Interviewer: What surface of the target, a caspase family protein from Methanothrix, does this nanobody cover?

Designer: An exposed strand edge, the hydrophobic side of a neighbouring helix, and the loops around them. All structures and binding changes here are computed, and none is confirmed by measurement.

Interviewer: The target sequence is: MIKNRYAILIASSTYQDSNLDCLVGPENDVDGLDEILKSLDYGKFSETHVLKNENRYSVLERIDEVFGKVSKDDLVLIYYSGHGKQDGNGKLYLTTKDTKINLLKSTSIPLDIIKIMIEPTFRSYASIS

The starting nanobody is: EVQLVESGGGLVEAGGSLRLSCVASGLTNRLAVMAWFRQVPGQEREFVSHIILIDGTTYYADSVKGRFTISRDNAKNAMYLQMNELKPDDTAVYYCAASAILFHGFPSSSTYFFWGQGTQVTVSS

Computed backbone of the complex, before any changes:
Amino acid sequence: MIKNRYAILIASSTYQDSNLDCLVGPENDVDGLDEILKSLDYGKFSETHVLKNENRYSVLERIDEVFGKVSKDDLVLIYYSGHGKQDGNGKLYLTTKDTKINLLKSTSIPLDIIKIMIEPTFRSYASIS
Amino acid sequence: EVQLVESGGGLVEAGGSLRLSCVASGLTNRLAVMAWFRQVPGQEREFVSHIILIDGTTYYADSVKGRFTISRDNAKNAMYLQMNELKPDDTAVYYCAASAILFHGFPSSSTYFFWGQGTQVTVSS
Repeated sequence: MIKNRYAILIASSTYQDSNLDCLVGPENDVDGLDEILKSLDYGKFSETHVLKNENRYSVLERIDEVFGKVSKDDLVLIYYSGHGKQDGNGKLYLTTKDTKINLLKSTSIPLDIIKIMIEPTFRSYASIS
Repeated sequence: EVQLVESGGGLVEAGGSLRLSCVASGLTNRLAVMAWFRQVPGQEREFVSHIILIDGTTYYADSVKGRFTISRDNAKNAMYLQMNELKPDDTAVYYCAASAILFHGFPSSSTYFFWGQGTQVTVSS
């Protein structure tokens, strides 16, 4: 039985690197989904976190914070709209406002990092000081 | 972690039908999307279909549209692929896949975190 429902809705539409074209749709995509998730007909999401054109660290910190407080009985939806880029080995990266297209590993969010972050950890916020 | 177990593969004559099943276990409340891929030896995995778990929205590759139907049973954490009007070209290993992230747009195999071991489907002429 799902106790609580959390969503992290990420839109990256503006980019500091001129080699990454700005996009028109991502902010509307996340706003539309946010409205749907808040409706009573959709199961009453407890929290929705809308992140528009945030830096890499801000996105990662928010994901880490949410997963630090959820239990195995909670549902967490992560949604991304923006440039997804693959490197020569086929690894996928989520771009953020501060991504440099030639430095994807260090300036964007590798999908592999998110996979690590969704697994439960045996630490609490109270233990981090 | 999430484990995916496929079943329902087998040998079937052209024009026949088969139903594949995929049961998910573990941290399934982290999943946003489940999908079917297929692979012929020596080729890359080919997208077949996906289902978005929050609302049940489906998408199909053009090669299977109208013949295959993806569905789910949330109570059993299961996903199904009903395959009708099977052709020899549908012969492949079919893989269940899942991801914790929903991307806007068509997902490639690189967007999926979790994979099953595969089930063989063979369509004889």

Numbering is sequential along each chain, not an antibody scheme. Each trial mutates the best nanobody so far, the parent sequence.

We begin with Asn29Gly and Phe103Trp. Asn29, in CDR1, hydrogen-bonds to the backbone of target Lys72 and Val76. Phe103, in CDR3, sits among target Tyr80, Leu92, Leu94 and Leu111. Could these mutations boost binding?

Designer: No, predicted binding stays level. Gly29 keeps only the Val76 bond, while Trp103 fills the same pocket and reaches target Gly84. The pocket seems to accept a larger ring.

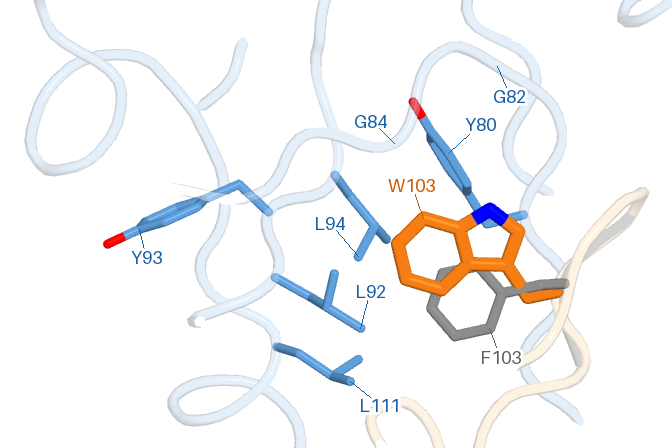
Phe103Trp near target Tyr80, Leu92, Leu94 and Leu111, with the old side chain gray, the new one orange and target residues blue. Throughout, dashed lines are the polar contacts of just the one model drawn; the description keeps to bonds found in a majority of the models.

Interviewer: Take Arg30Thr, His104Arg and Phe114Pro. Arg30 lies against target Phe67 and Val76 and bonds to the backbone of Ser71 and Asp74. His104 touches target Asp29 and Ser81 and bonds to Tyr79 and Tyr80. Phe114 rests on target Lys115 and Ile118. Do they leave binding unchanged?

Designer: No, predicted binding falls sharply, and no reliable complex emerges. Three contact points change together, so none can be singled out.

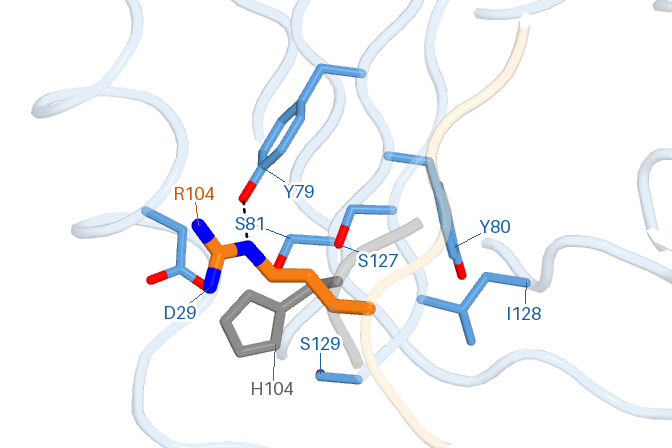
His104Arg near target Asp29, Tyr79, Tyr80 and Ser81.

Interviewer: Next, Arg30Lys at that same anchoring point, with Ile54Phe in CDR2, where isoleucine touches target Tyr42 and Phe45. How does this variant compare with the parent sequence?

Designer: It is predicted to bind far more weakly. Lys30 keeps only the Asp74 bond, and Phe54 shifts to target Leu37 and Leu77. Positive charge alone may not replace arginine's flat, multiply bonding tip.

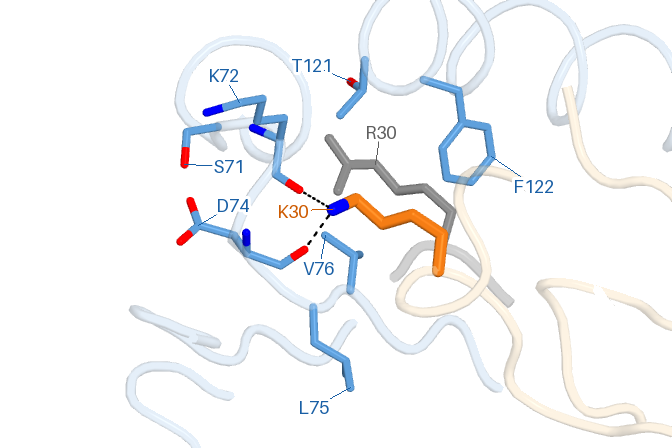
Arg30Lys near target Ser71, Asp74 and Val76.

Interviewer: Leu27 touches target Lys72 and Pro120. Leu102 pairs its backbone with target Ile78 and Tyr80 and leans on Tyr79. If Leu27Pro and Leu102Gly were the only differences, would binding remain the same?

Designer: No, it is expected to drop steeply, and the nanobody finds no convincing placement. Glycine may loosen the strand pairing, and proline may distort CDR1.

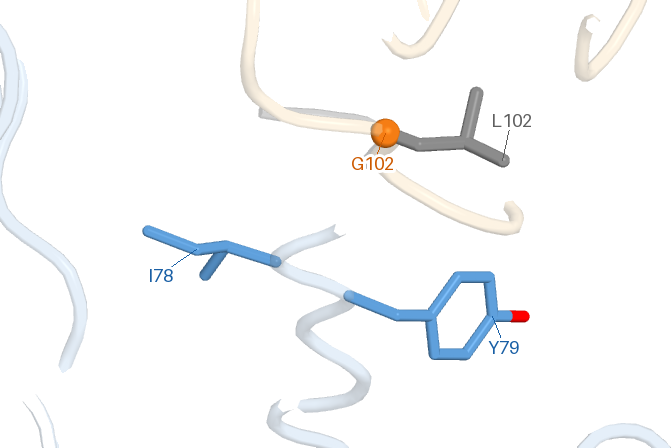
Leu102Gly beside target Ile78 and Tyr79.

Interviewer: Consider Leu102Met on the paired strand, Phe114Ala against the helix, and Ser110Arg, where serine bonds to target Gln86. Is it true that binding would be unaffected?

Designer: No, predicted binding drops. Met102 keeps the pairing and adds target Leu77, and Arg110 bonds to target Gln86 and Gly90. But Ala114 loses touch, and the nanobody's Ala100, Ile101 and Phe113 each lose a helix contact. That lost packing may outweigh the gains.

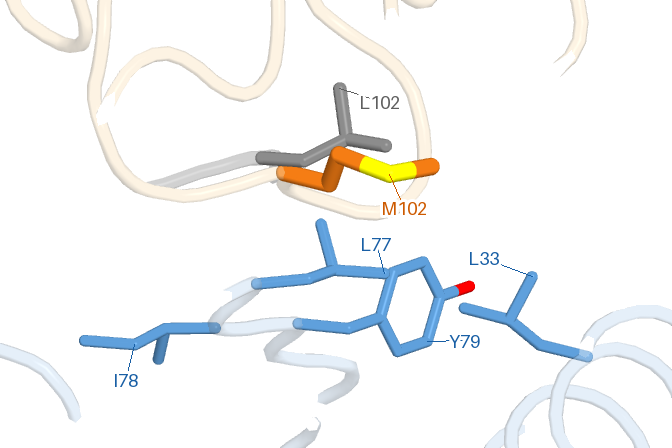
Leu102Met near target Leu77, Ile78 and Tyr79.

Interviewer: Now Leu27Glu by target Lys72 and Pro120, Ser110Leu by Gln86, and Phe113Met. Phe113 covers target Leu111, Ile114, Lys115 and Ile118. Would this variant outcompete the parent sequence?

Designer: Plausibly not; the predictions look evenly matched. Glu27 keeps only Pro120, and Leu110 rests against Gln86 without bonding. Met113 gives up Ile118, which the nanobody's Arg30 picks up, perhaps compensating.

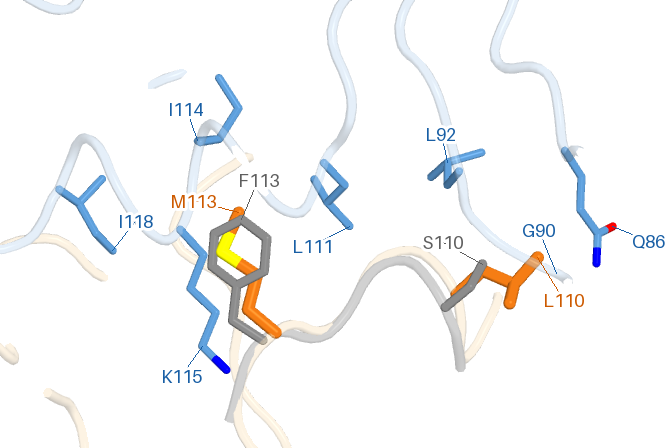
Phe113Met and Ser110Leu near target Gln86, Leu111, Ile114 and Lys115.

Interviewer: Could Arg30Leu and Phe114Lys boost binding? The old residues grip the target's Ser71 loop and its Lys115 helix, respectively.

Designer: No, they likely reduce it greatly, leaving no dependable model of the complex. Leucine cannot make arginine's side-chain bonds, and Lys114 might repel target Lys115.

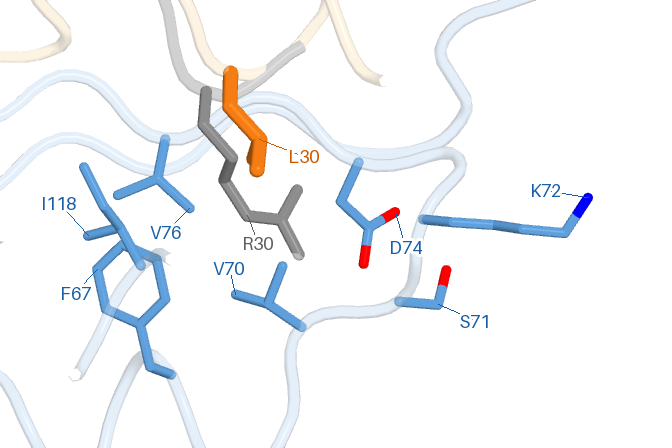
Arg30Leu near target Phe67, Ser71, Asp74 and Val76.

Interviewer: Do Leu27Glu, again by target Pro120, and Leu102Tyr, where leucine leans on target Tyr79, leave binding unchanged?

Designer: No, predicted binding goes down. Tyr102 keeps leucine's contacts, but Glu27 disengages and the nanobody's Arg30 slips off target Phe67 and Val76. Leu27Glu appeared in a level variant earlier, so suspicion leans toward the bulky tyrosine.

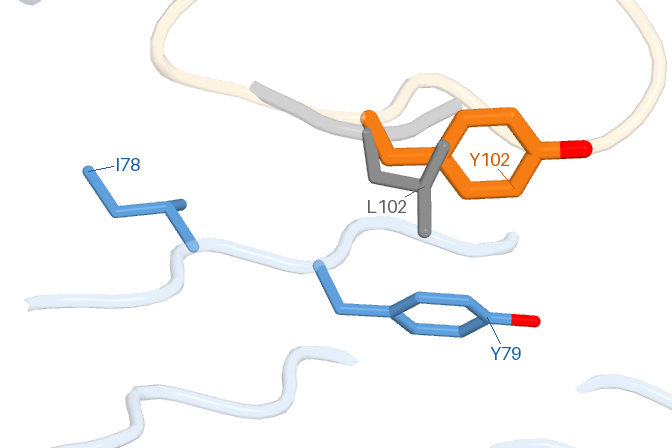
Leu102Tyr beside target Ile78 and Tyr79.

Interviewer: Describe the variant with Arg30Ile, at the loop anchor, and Ile101Met, where isoleucine touches target Ile78 and Leu111.

Designer: It is modelled as binding much more weakly than the parent sequence, with no trustworthy orientation. Losing arginine's bonds is a plausible cause, though methionine may contribute.

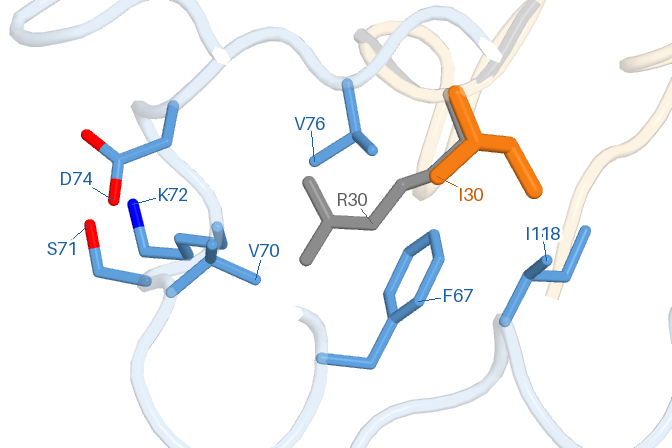
Arg30Ile, laid onto the parent sequence's pose, near target Phe67, Ser71, Asp74 and Val76.

Interviewer: Ser110 still bonds to target Gln86, and Phe113 still covers the helix from Leu111 to Ile118. With only Ser110Ala and Phe113Leu, would binding remain the same?

Designer: No, it is predicted to increase, and this becomes the parent sequence. Ala110 rests against Gln86, so that hydrogen bond seems dispensable. Leu113 holds target Leu111, Ile114 and Lys115, leaving Ile118 to the nanobody's Arg30. Leucine may fit the helix more neatly, but the level methionine variant had similar contacts, so contacts alone don't explain the gain.

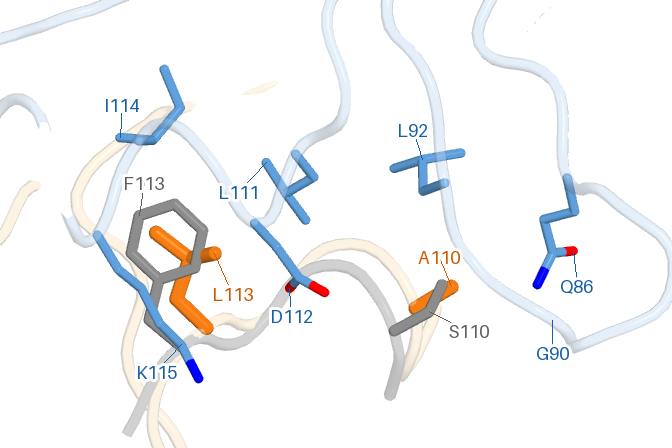
Phe113Leu and Ser110Ala near target Gln86, Leu111, Ile114 and Lys115.

Interviewer: Asp55, in CDR2, touches target Tyr42, and Ile101 now touches target Ile78 and Tyr80. Is it true that Asp55Asn and Ile101Val would leave binding unaffected?

Designer: No, predicted binding rises, and both carry forward. Asn55 adds a hydrogen bond to Tyr42. Val101 nestles among target Ile78, Leu111 and Ile114, where a compact side chain may bridge strand and helix better. Either mutation could be responsible.

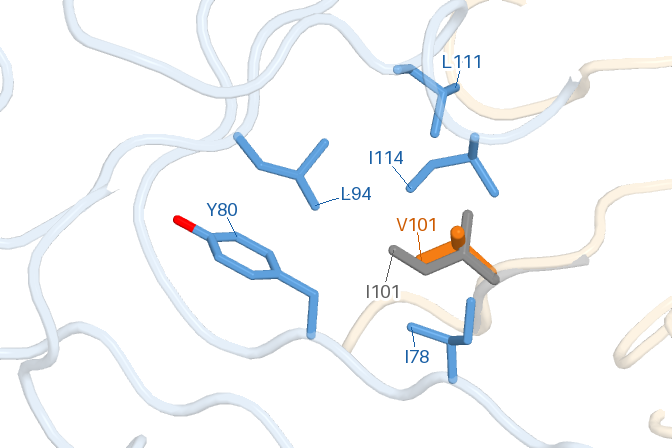
Ile101Val among target Ile78, Leu111 and Ile114.

Interviewer: Next come Thr57Ser and Ser99Ala, at positions with no stable contact, and His104Asp, where histidine bonds to target Tyr79 beside Asp29. Would this variant outcompete the parent sequence?

Designer: Yes, the predictions suggest it would, and all three are kept. Ser57 and Ala99 stay off the target. Asp104 retains the backbone bond to target Tyr80 but loses the Tyr79 bond and sits near the like-charged Asp29. The nanobody's Leu102 gains target Leu77, while its Ala100 loses Ile118. These contacts offer no clear explanation.

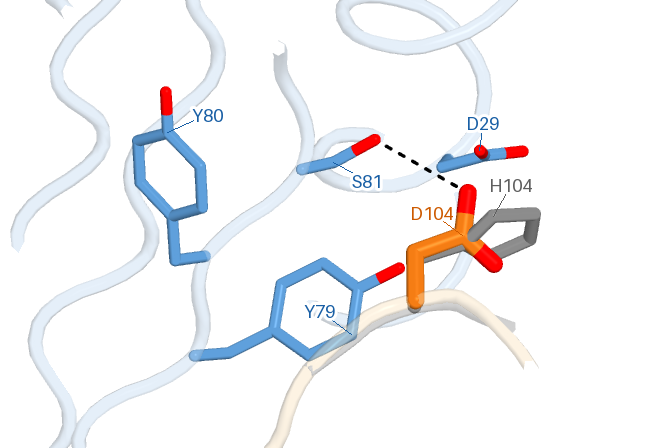
His104Asp near target Asp29, Tyr79, Tyr80 and Ser81.

Interviewer: Could Ala110Tyr and Phe114Ser boost binding? Ala110 touches target Gln86, and Phe114 lies on target Lys115 and Ile118.

Designer: No, they likely weaken it greatly. Tyr110 reaches target Gly90 as well, but Ser114 loses the helix. Since a level variant carried leucine at 110, the missing ring at 114 seems the likelier cause.

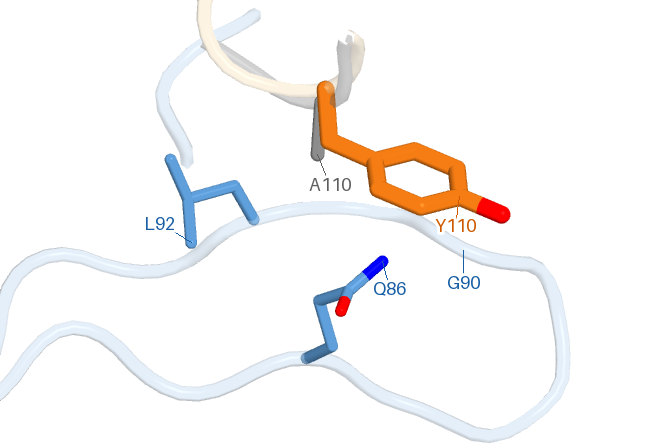
Ala110Tyr near target Gln86, Gly90 and Leu92.

Interviewer: Val33 and Pro107 make no lasting contact, while Thr111 touches target Leu92. Do Val33Ala, Pro107Ser and Thr111Asn leave binding unchanged?

Designer: Yes, essentially unchanged in the prediction, so the parent sequence stays. Ala33 and Ser107 remain clear of the target, and Asn111 only grazes target Leu92 and Leu111.

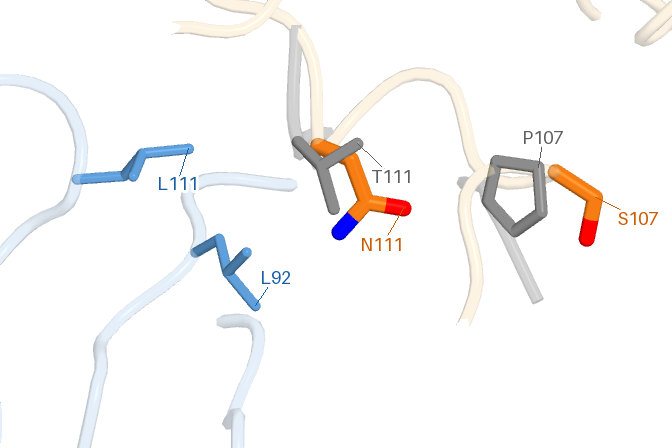
Thr111Asn and Pro107Ser, with target Leu92 and Leu111.

Interviewer: How does Thr111Asn, again at target Leu92, compare when paired with Ser108Gly, at a position without steady contact?

Designer: It is predicted to bind about as the parent sequence does. Gly108 stays free. Asn111 settles against target Leu92 and Leu111, while the nanobody's Phe103 lets go of that Leu111, possibly an even trade.

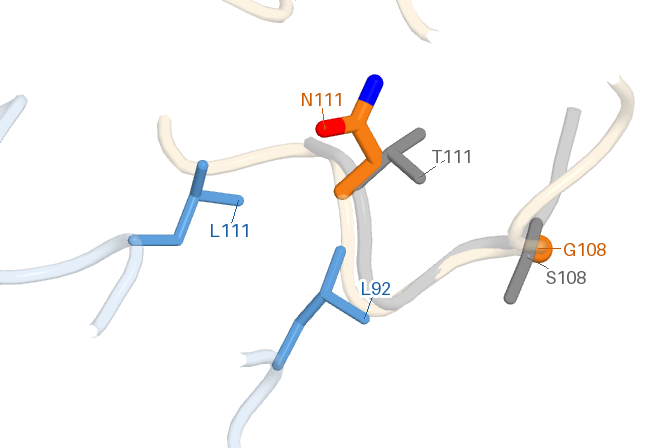
Thr111Asn and Ser108Gly, with target Leu92 and Leu111.

Interviewer: Gly105 has no regular partner either. If Gly105Asp and Thr111Asn, by target Leu92, were the only differences, would binding remain the same?

Designer: Yes, it is expected to stay about the same. Asp105 finds no partner, and Asn111 only brushes the two leucines. This stretch of CDR3 appears tolerant.

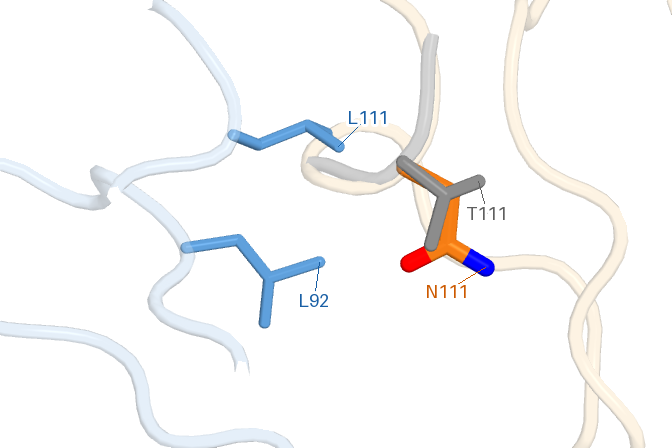
Thr111Asn near target Leu92 and Leu111.

Interviewer: Take Arg30Gly, Phe103Ile and Leu113Phe. Arg30 holds the target's loop plus Phe67, Val76 and Ile118, Phe103 fills the pocket at target Tyr80, and Leu113 lies along the helix. Is it true that binding would be unaffected?

Designer: No, predicted binding drops heavily. Gly30 scarcely reaches Val76, and the nanobody's Asn29 loses its backbone bond there. Ile103 loses target Leu92, and Phe113 trades target Ile114 for Ile118 and loses its bond to Lys115. The missing arginine is a likely contributor, though it never changes alone.

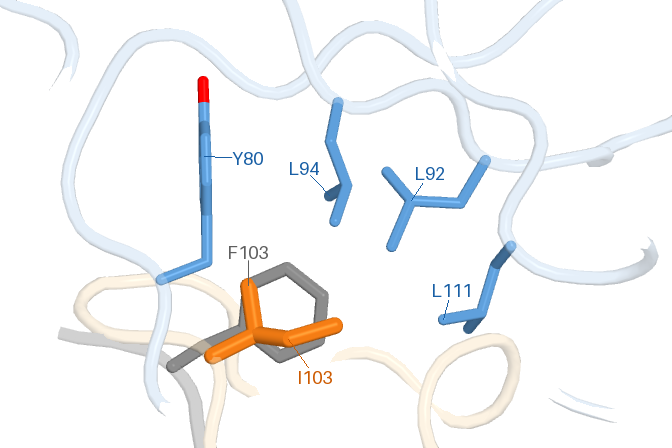
Phe103Ile among target Tyr80, Leu92, Leu94 and Leu111.

Interviewer: Which design comes out best overall?

Designer: The one carrying Asp55Asn, Thr57Ser, Ser99Ala, Ile101Val, His104Asp, Ser110Ala and Phe113Leu. It is predicted to bind far better than the start, with a confidently modelled interface.

Its sequence is: EVQLVESGGGLVEAGGSLRLSCVASGLTNRLAVMAWFRQVPGQEREFVSHIILINGSTYYADSVKGRFTISRDNAKNAMYLQMNELKPDDTAVYYCAAAAVLFDGFPSSATYLFWGQGTQVTVSS

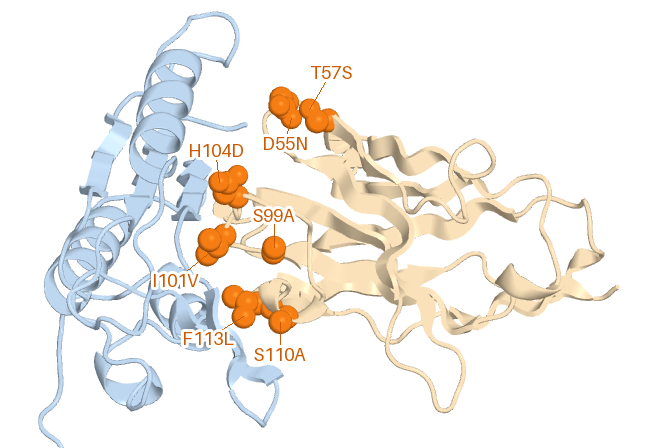
The whole final complex, with the target pale blue, the nanobody pale orange and side chains that differ from the start as orange spheres.

Interviewer: So what does this target want from a binder?

Designer: The predictions favor a CDR3 that pairs with the target's strand edge through nanobody positions 102 and 104, with leucine at 102 and an aromatic ring at 103 in the pocket beside target Tyr80. Against the helix, they favor compact aliphatic residues, valine at 101 and leucine at 113, alongside phenylalanine at 114. In CDR1, they favor arginine at 30, which both covers hydrophobic surface and bonds to the target's loop backbone. Asparagine at 55 and alanine at 110 suit the edges, while 105, 107, 108 and 111 tolerate the changes tried.

Avoid replacing the nanobody's Arg30, Leu102 or Phe114. Every variant that does so has weaker predicted binding, although each also carries other mutations.